# Side-chain replacements in a minibinder against a HEPN domain protein

The target is a HEPN domain-containing protein from Candidatus Bathyarchaeota archaeon.

Target sequence: MELIDLASRGWALRYLREARAELRLAKEEPSLSLMFSLEAARKAQACIYHCLGSAQALEMLVLDAVMEHKTPSDKVIRLLMATEQLIHAISGTEDPREAYRLASGAVELAARVVREVLGRGEGER

Starting minibinder: MSEEEKIIERVINFIKERAKEDGQPFAYLLSQFLGVVQRNAPYLSPEQKEEMKKYFGERLKEEKAEEGITDEEFDELIKLLKEID

Modelled complex:
């Protein structure tokens, strides 16, 4: 679906907010860190998927690909692969500090996509 | 005081602080937390599961009046808690 709608924007921002909160809990509670790091990374991925489901997201990815001389599908594929690789790595570790660090990377990637695709709206303040 | 009880106390306080920061109901955020625990229940020992059910159950009764949890919200939270298996 390539339609622009407020629902996709709303879900992306909600998933990012939730991922950040779960990442904060993972940092503060090591015994829950594996569980909440994995959940935070999954929600970061959901955030990215909702960003990619808007026409605004596709336009920004196309413009970015043109500036970098890459195709939109190549950049999208790399983005989705990066998030999936982080989730896989988190699920494969028993070290809560490693899981937290990897989840932090996934959430930061989602935050970058939100800034680039949805812009800095007043809802972010 | 058991380690699990201490963790649950810190989680309750974290959720209260999040409710203030995000402007969202405590019951909603607690339901999200319990949902994560339920989805990841196999990573918890049987003892951890039982302690969570017991202590959250006791704390939820105490928090109902203080946090303005409706009867419907309370029943849903109890349902989610019992589904940790």

All structures and binding outcomes below were predicted by computer rather than measured.

## The faces of helices 1 and 2

Introduced into the starting design, which served as the first baseline, L44->F was a large setback for predicted binding. L44, in the loop after binder helix 2, had rested against target M35. The mutant could not be placed reliably on the target, so the cause is uncertain, but a rigid ring may have fitted poorly where leucine sat.

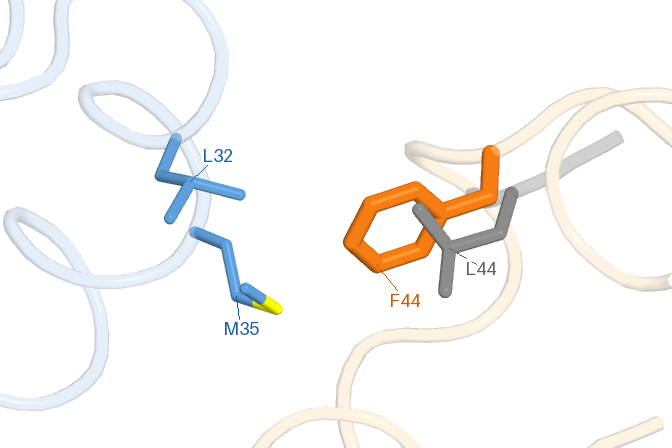
L44->F near target L32 and M35, with the old side chain in gray, the new one in orange and target residues in blue. The close-ups each come from a single predicted structure, whose polar contacts are dashed; the text follows the consensus of the predictions, so the two can differ.

Compared with the baseline, the binder carrying F14->H + Y28->L showed a large loss of predicted affinity. F14 in helix 1 had lain against target R24 and L25, while Y28 in helix 2 had hydrogen-bonded to target R14. Histidine is more polar than phenylalanine, and leucine has no hydroxyl to offer. No dependable complex emerged, and either replacement could have been responsible.

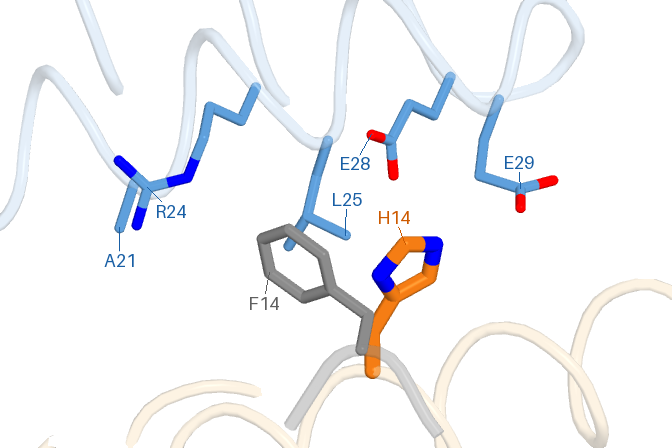
F14->H with target A21, R24, L25, E28 and E29.

In the R18->H mutant, the modelled hold on the target was much weaker. R18 in helix 1 had packed against target A21, and its replacement left the binding position uncertain. Arginine's long stem can cover a small nonpolar residue, which a short ring may not have managed.

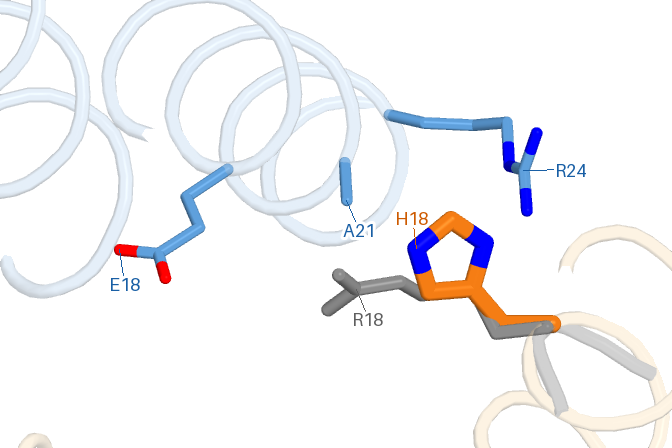
R18->H overlaid on the baseline pose, near target E18, A21 and R24.

F14->K was a major setback for computed binding and gave no trustworthy pose. Lysine removed the flat surface that had met target L25 and would have brought a positive charge near target R24. Both effects may have contributed.

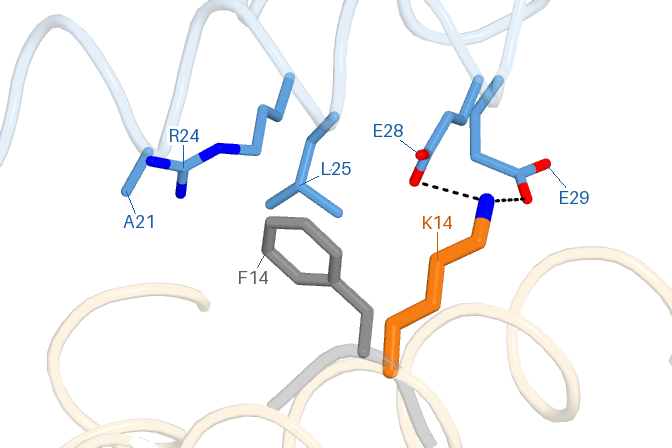
F14->K with target A21, R24, L25, E28 and E29.

The binder carrying F33->I showed a steep drop in predicted affinity. From helix 2, F33 had reached target L25, L32 and F36, and without it the model found no convincing arrangement. Isoleucine is also hydrophobic, so the result suggested that this patch needed the ring's reach and shape.

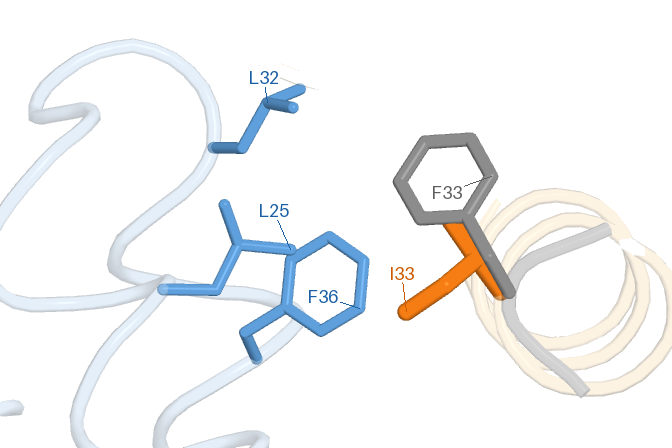
F33->I facing target L25, L32 and F36.

With R39->A, the predicted hold was far weaker. Binder R39 in helix 2 had formed a salt bridge with target E39 while lying near the like charge of target K43. Alanine can make neither interaction. The mutant had no reliable pose, suggesting that the attraction had outweighed the repulsion.

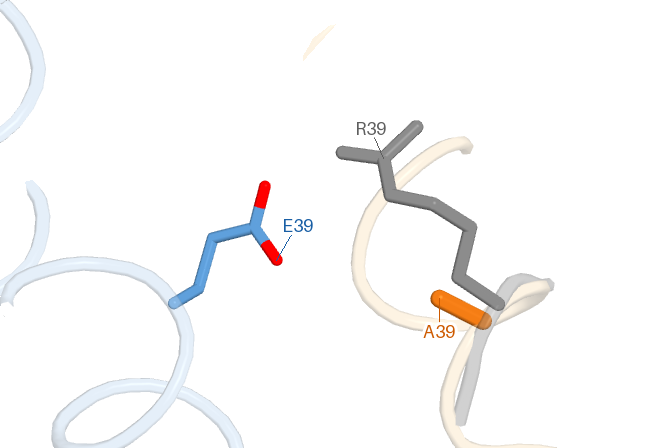
R39->A overlaid on the baseline pose, beside target E39.

Introduced together in helix 2, Q32->H + V37->N were a large setback for modelled binding. Q32 had hydrogen-bonded to target E18, and V37 had touched target M35. Histidine may have disturbed the bond, or asparagine's polar amide may have suited methionine poorly. The pose was too uncertain to tell, and the paired replacements could not be separated.

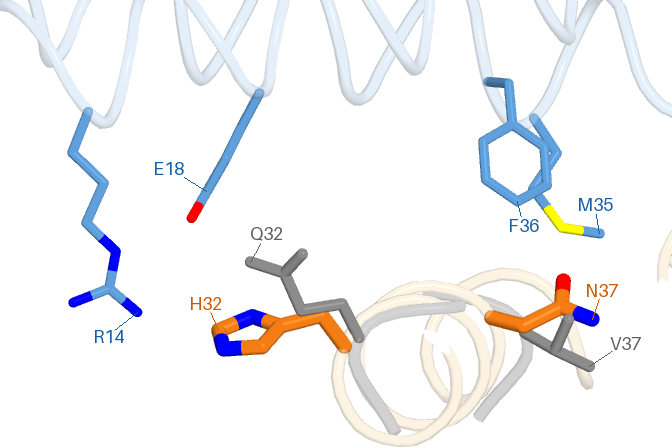
Q32->H + V37->N overlaid on the baseline pose, with target R14, E18, M35 and F36.

Relative to the baseline, I7->E + V36->L brought a large loss of computed affinity and no credible pose. I7 in helix 1 had met target L32, and V36 in helix 2 had nestled against target M35, F36 and E39. A charge against leucine could have been costly, as could extra bulk in the space valine had filled.

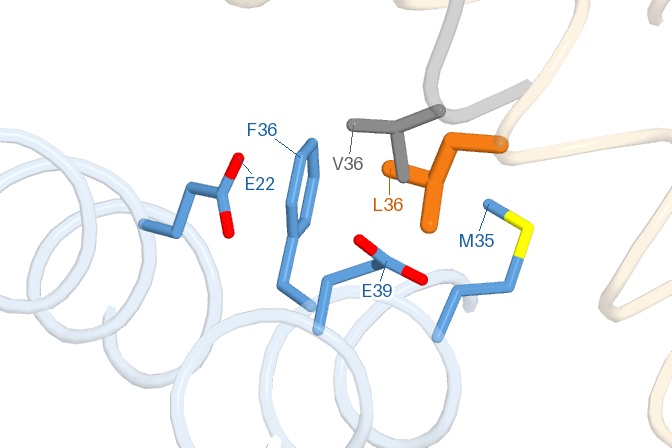
V36->L among target E22, M35, F36 and E39.

In the R10->Y mutant, the predicted grip was much weaker, and the binder's placement became doubtful. R10 in helix 1 had both lain against target E29 and formed a salt bridge with it. Tyrosine offers surface but no positive charge, so the lost pairing was a plausible cause.

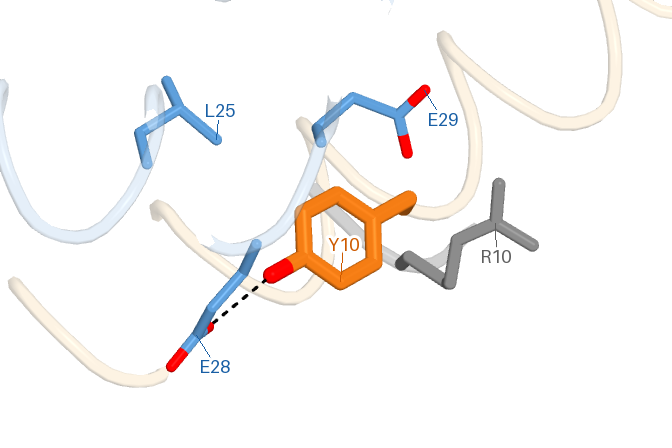
R10->Y near target L25, E28 and E29.

F14->L was a severe setback for predicted binding, again without a dependable complex. Because leucine preserved the nonpolar character, hydrophobicity alone seemed insufficient here. Target R24 and L25 apparently favored phenylalanine's broad face.

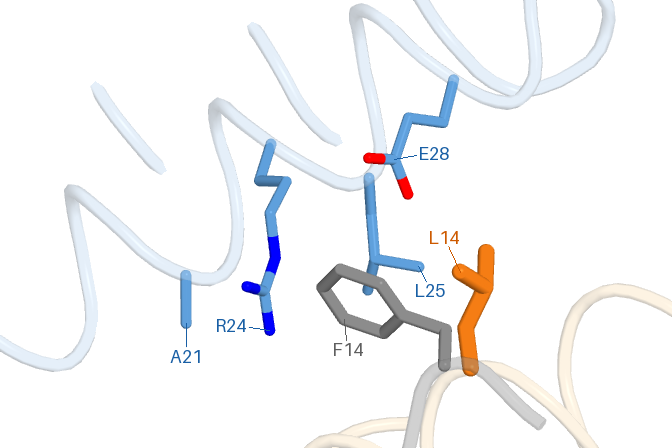
F14->L with target A21, R24, L25 and E28.

The binder carrying R18->M + E21->K showed a large fall in modelled affinity and could not be positioned with confidence. Methionine kept a long chain where R18 had met target A21, but dropped the charge. Binder E21 in helix 1 had formed a salt bridge with target R24, which lysine would be expected to repel. That reversal was a reasonable suspect, although it was not tested alone.

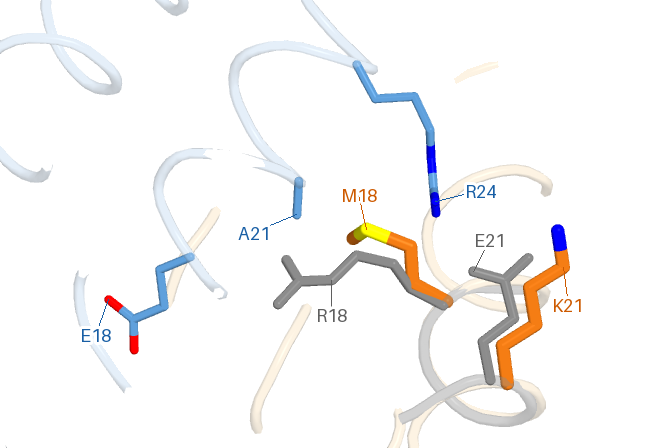
R18->M + E21->K overlaid on the baseline pose, near target E18, A21 and R24.

With F14->D, the computed hold was far weaker and the pose unresolved. Aspartate might in principle pair with target R24, but it offers little surface to target L25. Histidine, lysine, leucine and aspartate all lack phenylalanine's large nonpolar ring, the simplest explanation that fitted every mutant at this position.

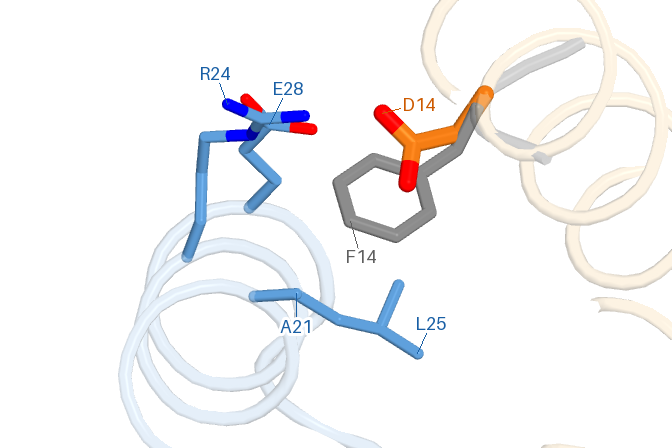
F14->D overlaid on the baseline pose, with target A21, R24, L25 and E28.

## Helix 1, the following loop and their neighbors

Introduced into helix 1, I7->V + I15->L were an improvement for predicted binding, and this mutant became the baseline. V7 kept the contact with target L32 and also touched target E29, while position 15 made no lasting target contact before or after. Elsewhere, binder R10 stopped packing against target E29, and binder Q32 lost its hydrogen bond to target E18. These mixed changes did not clearly explain the gain, and neither replacement could be credited alone.

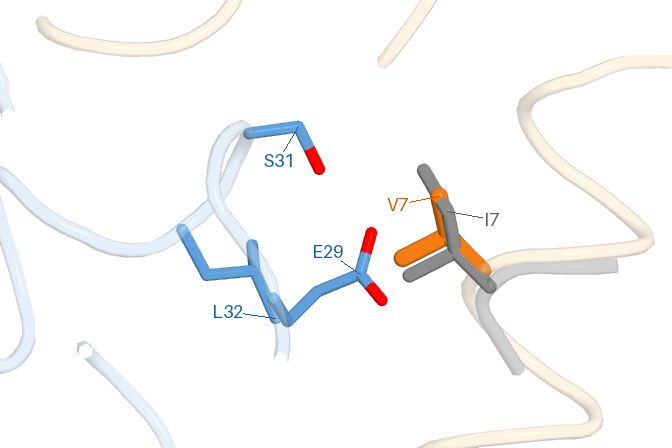
I7->V beside target E29, S31 and L32.

Compared with the new baseline, the binder carrying Q24->E showed a gain in predicted affinity and was carried forward. Q24, in the loop between helices 1 and 2, had made no consistent contact, whereas glutamate formed salt bridges with target R14 and R17. Adding a negative charge beside these arginines, with almost no change in size, probably accounted for the gain. Binder R10 also resumed packing against target E29 as V7 lost that contact.

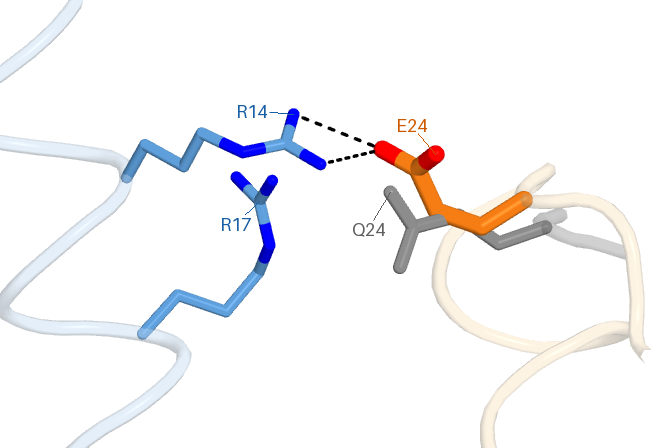
Q24->E with target R14 and R17.

In the D22->E mutant, the modelled hold was essentially unchanged, so D22 stayed. This aspartate at the end of helix 1 had only grazed target R17, while the longer glutamate packed against it and formed a salt bridge. The extra pairing may have added little because binder E24 already engaged that arginine.

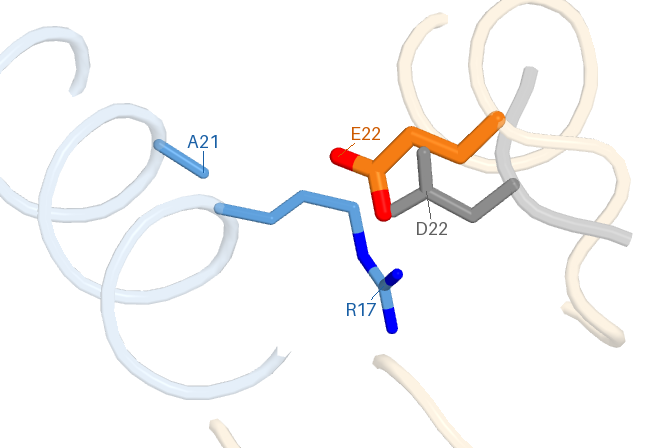
D22->E near target R17 and A21.

R18->I + Q32->D was a large setback for computed binding and was not kept. Position 18 traded its contact with target A21 for one with target R24. Q32 had only brushed target E18 and K43; aspartate formed a salt bridge with K43 but sat close to the acidic target residues E18 and E22. Repulsion may have outweighed the new bridge, although every mutant lacking binder R18 had also fared badly.

Contacts shifted elsewhere too. Binder V7, V11 and F14 picked up target E29, L25 and E28, respectively, while binder R10 lost its packing on target E29 and binder Y43 left target L34 and M35.

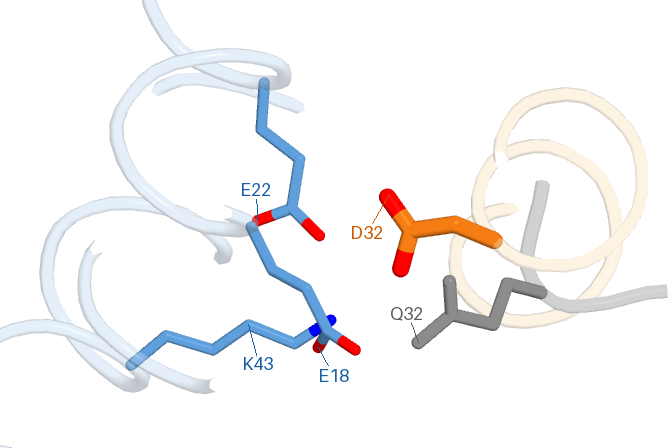
Q32->D with target E18, E22 and K43.

## The end of helix 2 and the supporting helices

Against the baseline, the binder carrying P42->H showed a gain in predicted affinity and became the baseline in turn. Neither residue at this helix 2 position made a persistent target contact, so contacts did not explain the result. Proline lacks the backbone NH used in helical hydrogen bonds, and replacing it may have steadied the segment bearing binder Y43 and L44.

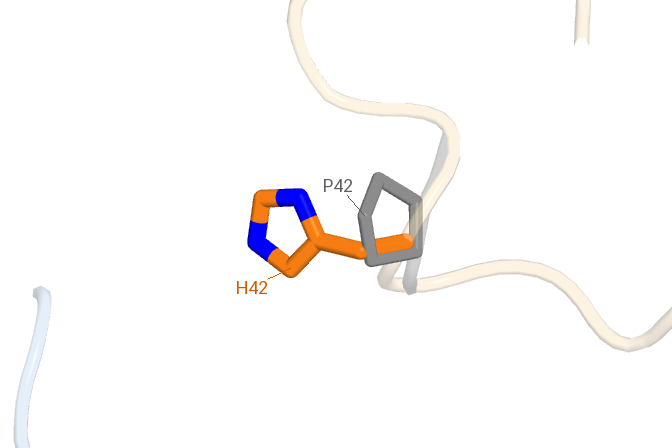
P42->H, with no target residue close enough to be drawn.

With N40->Y, the predicted hold was about the same, and N40 was retained. Asparagine in helix 2 had touched target M35. Tyrosine kept that contact, extended to target L38 and E39, and hydrogen-bonded to E39. The site evidently had room for a ring, but the broader contact brought no clear benefit.

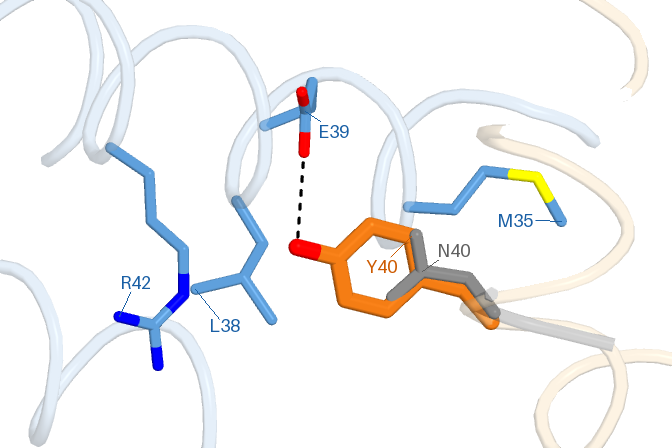
N40->Y with target M35, L38, E39 and R42.

M52->F + L80->I, in helices 3 and 4, was a neutral change for modelled binding and was not adopted. Neither position engaged the target steadily, before or after. Binder N40 gained a hydrogen bond to target R42 and binder Y43 reached target L38, but these indirect changes made no appreciable difference.

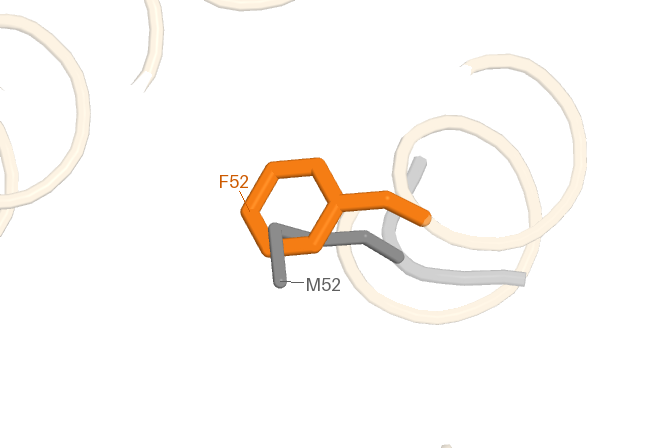
M52->F, with no target residue near enough to be shown.

## What this target wants from a binder

The best design carried I7->V + I15->L + Q24->E + P42->H. It was predicted to bind far better than the starting design, with a confidently modelled interface.

Final sequence: MSEEEKVIERVINFLKERAKEDGEPFAYLLSQFLGVVQRNAHYLSPEQKEEMKKYFGERLKEEKAEEGITDEEFDELIKLLKEID

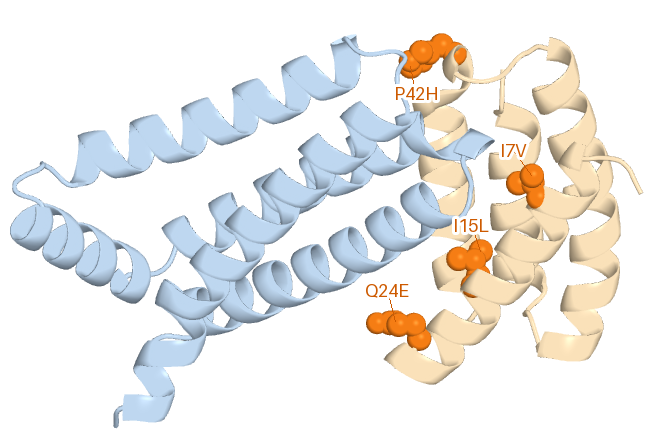
The final complex, with the target in pale blue, the binder in pale orange and side chains that differ from the start as orange spheres.

The predictions favored a closely fitted nonpolar center. Binder F14 covered target A21, R24 and L25, and binder F33 covered target L25, L32 and F36. Phenylalanine was preferred to every alternative tried at either position. Binder V36, V37, N40, Y43 and L44 lined the neighboring surface around target M35 and F36. Leucine was favored over a ring at 44, while the evidence for small nonpolar residues at 36 and 37 came only from paired replacements.

Around this center, the predictions favored complementary charges: binder R10 opposite target E29, binder E21 opposite target R24, binder R39 opposite target E39, and binder E24 opposite target R14 and R17. They also supported keeping binder R18 against target A21 and, less directly, binder Y28 hydrogen-bonded to target R14. Away from direct contact, histidine was preferred to proline at binder position 42.

The computed results argued against shrinking the central rings or removing the charged partners. More tentatively, they disfavored a positive charge at binder position 21 and an acid at binder position 32, near target E18 and E22. Extra contacts alone, as at binder positions 22 and 40, were not enough to improve predicted binding.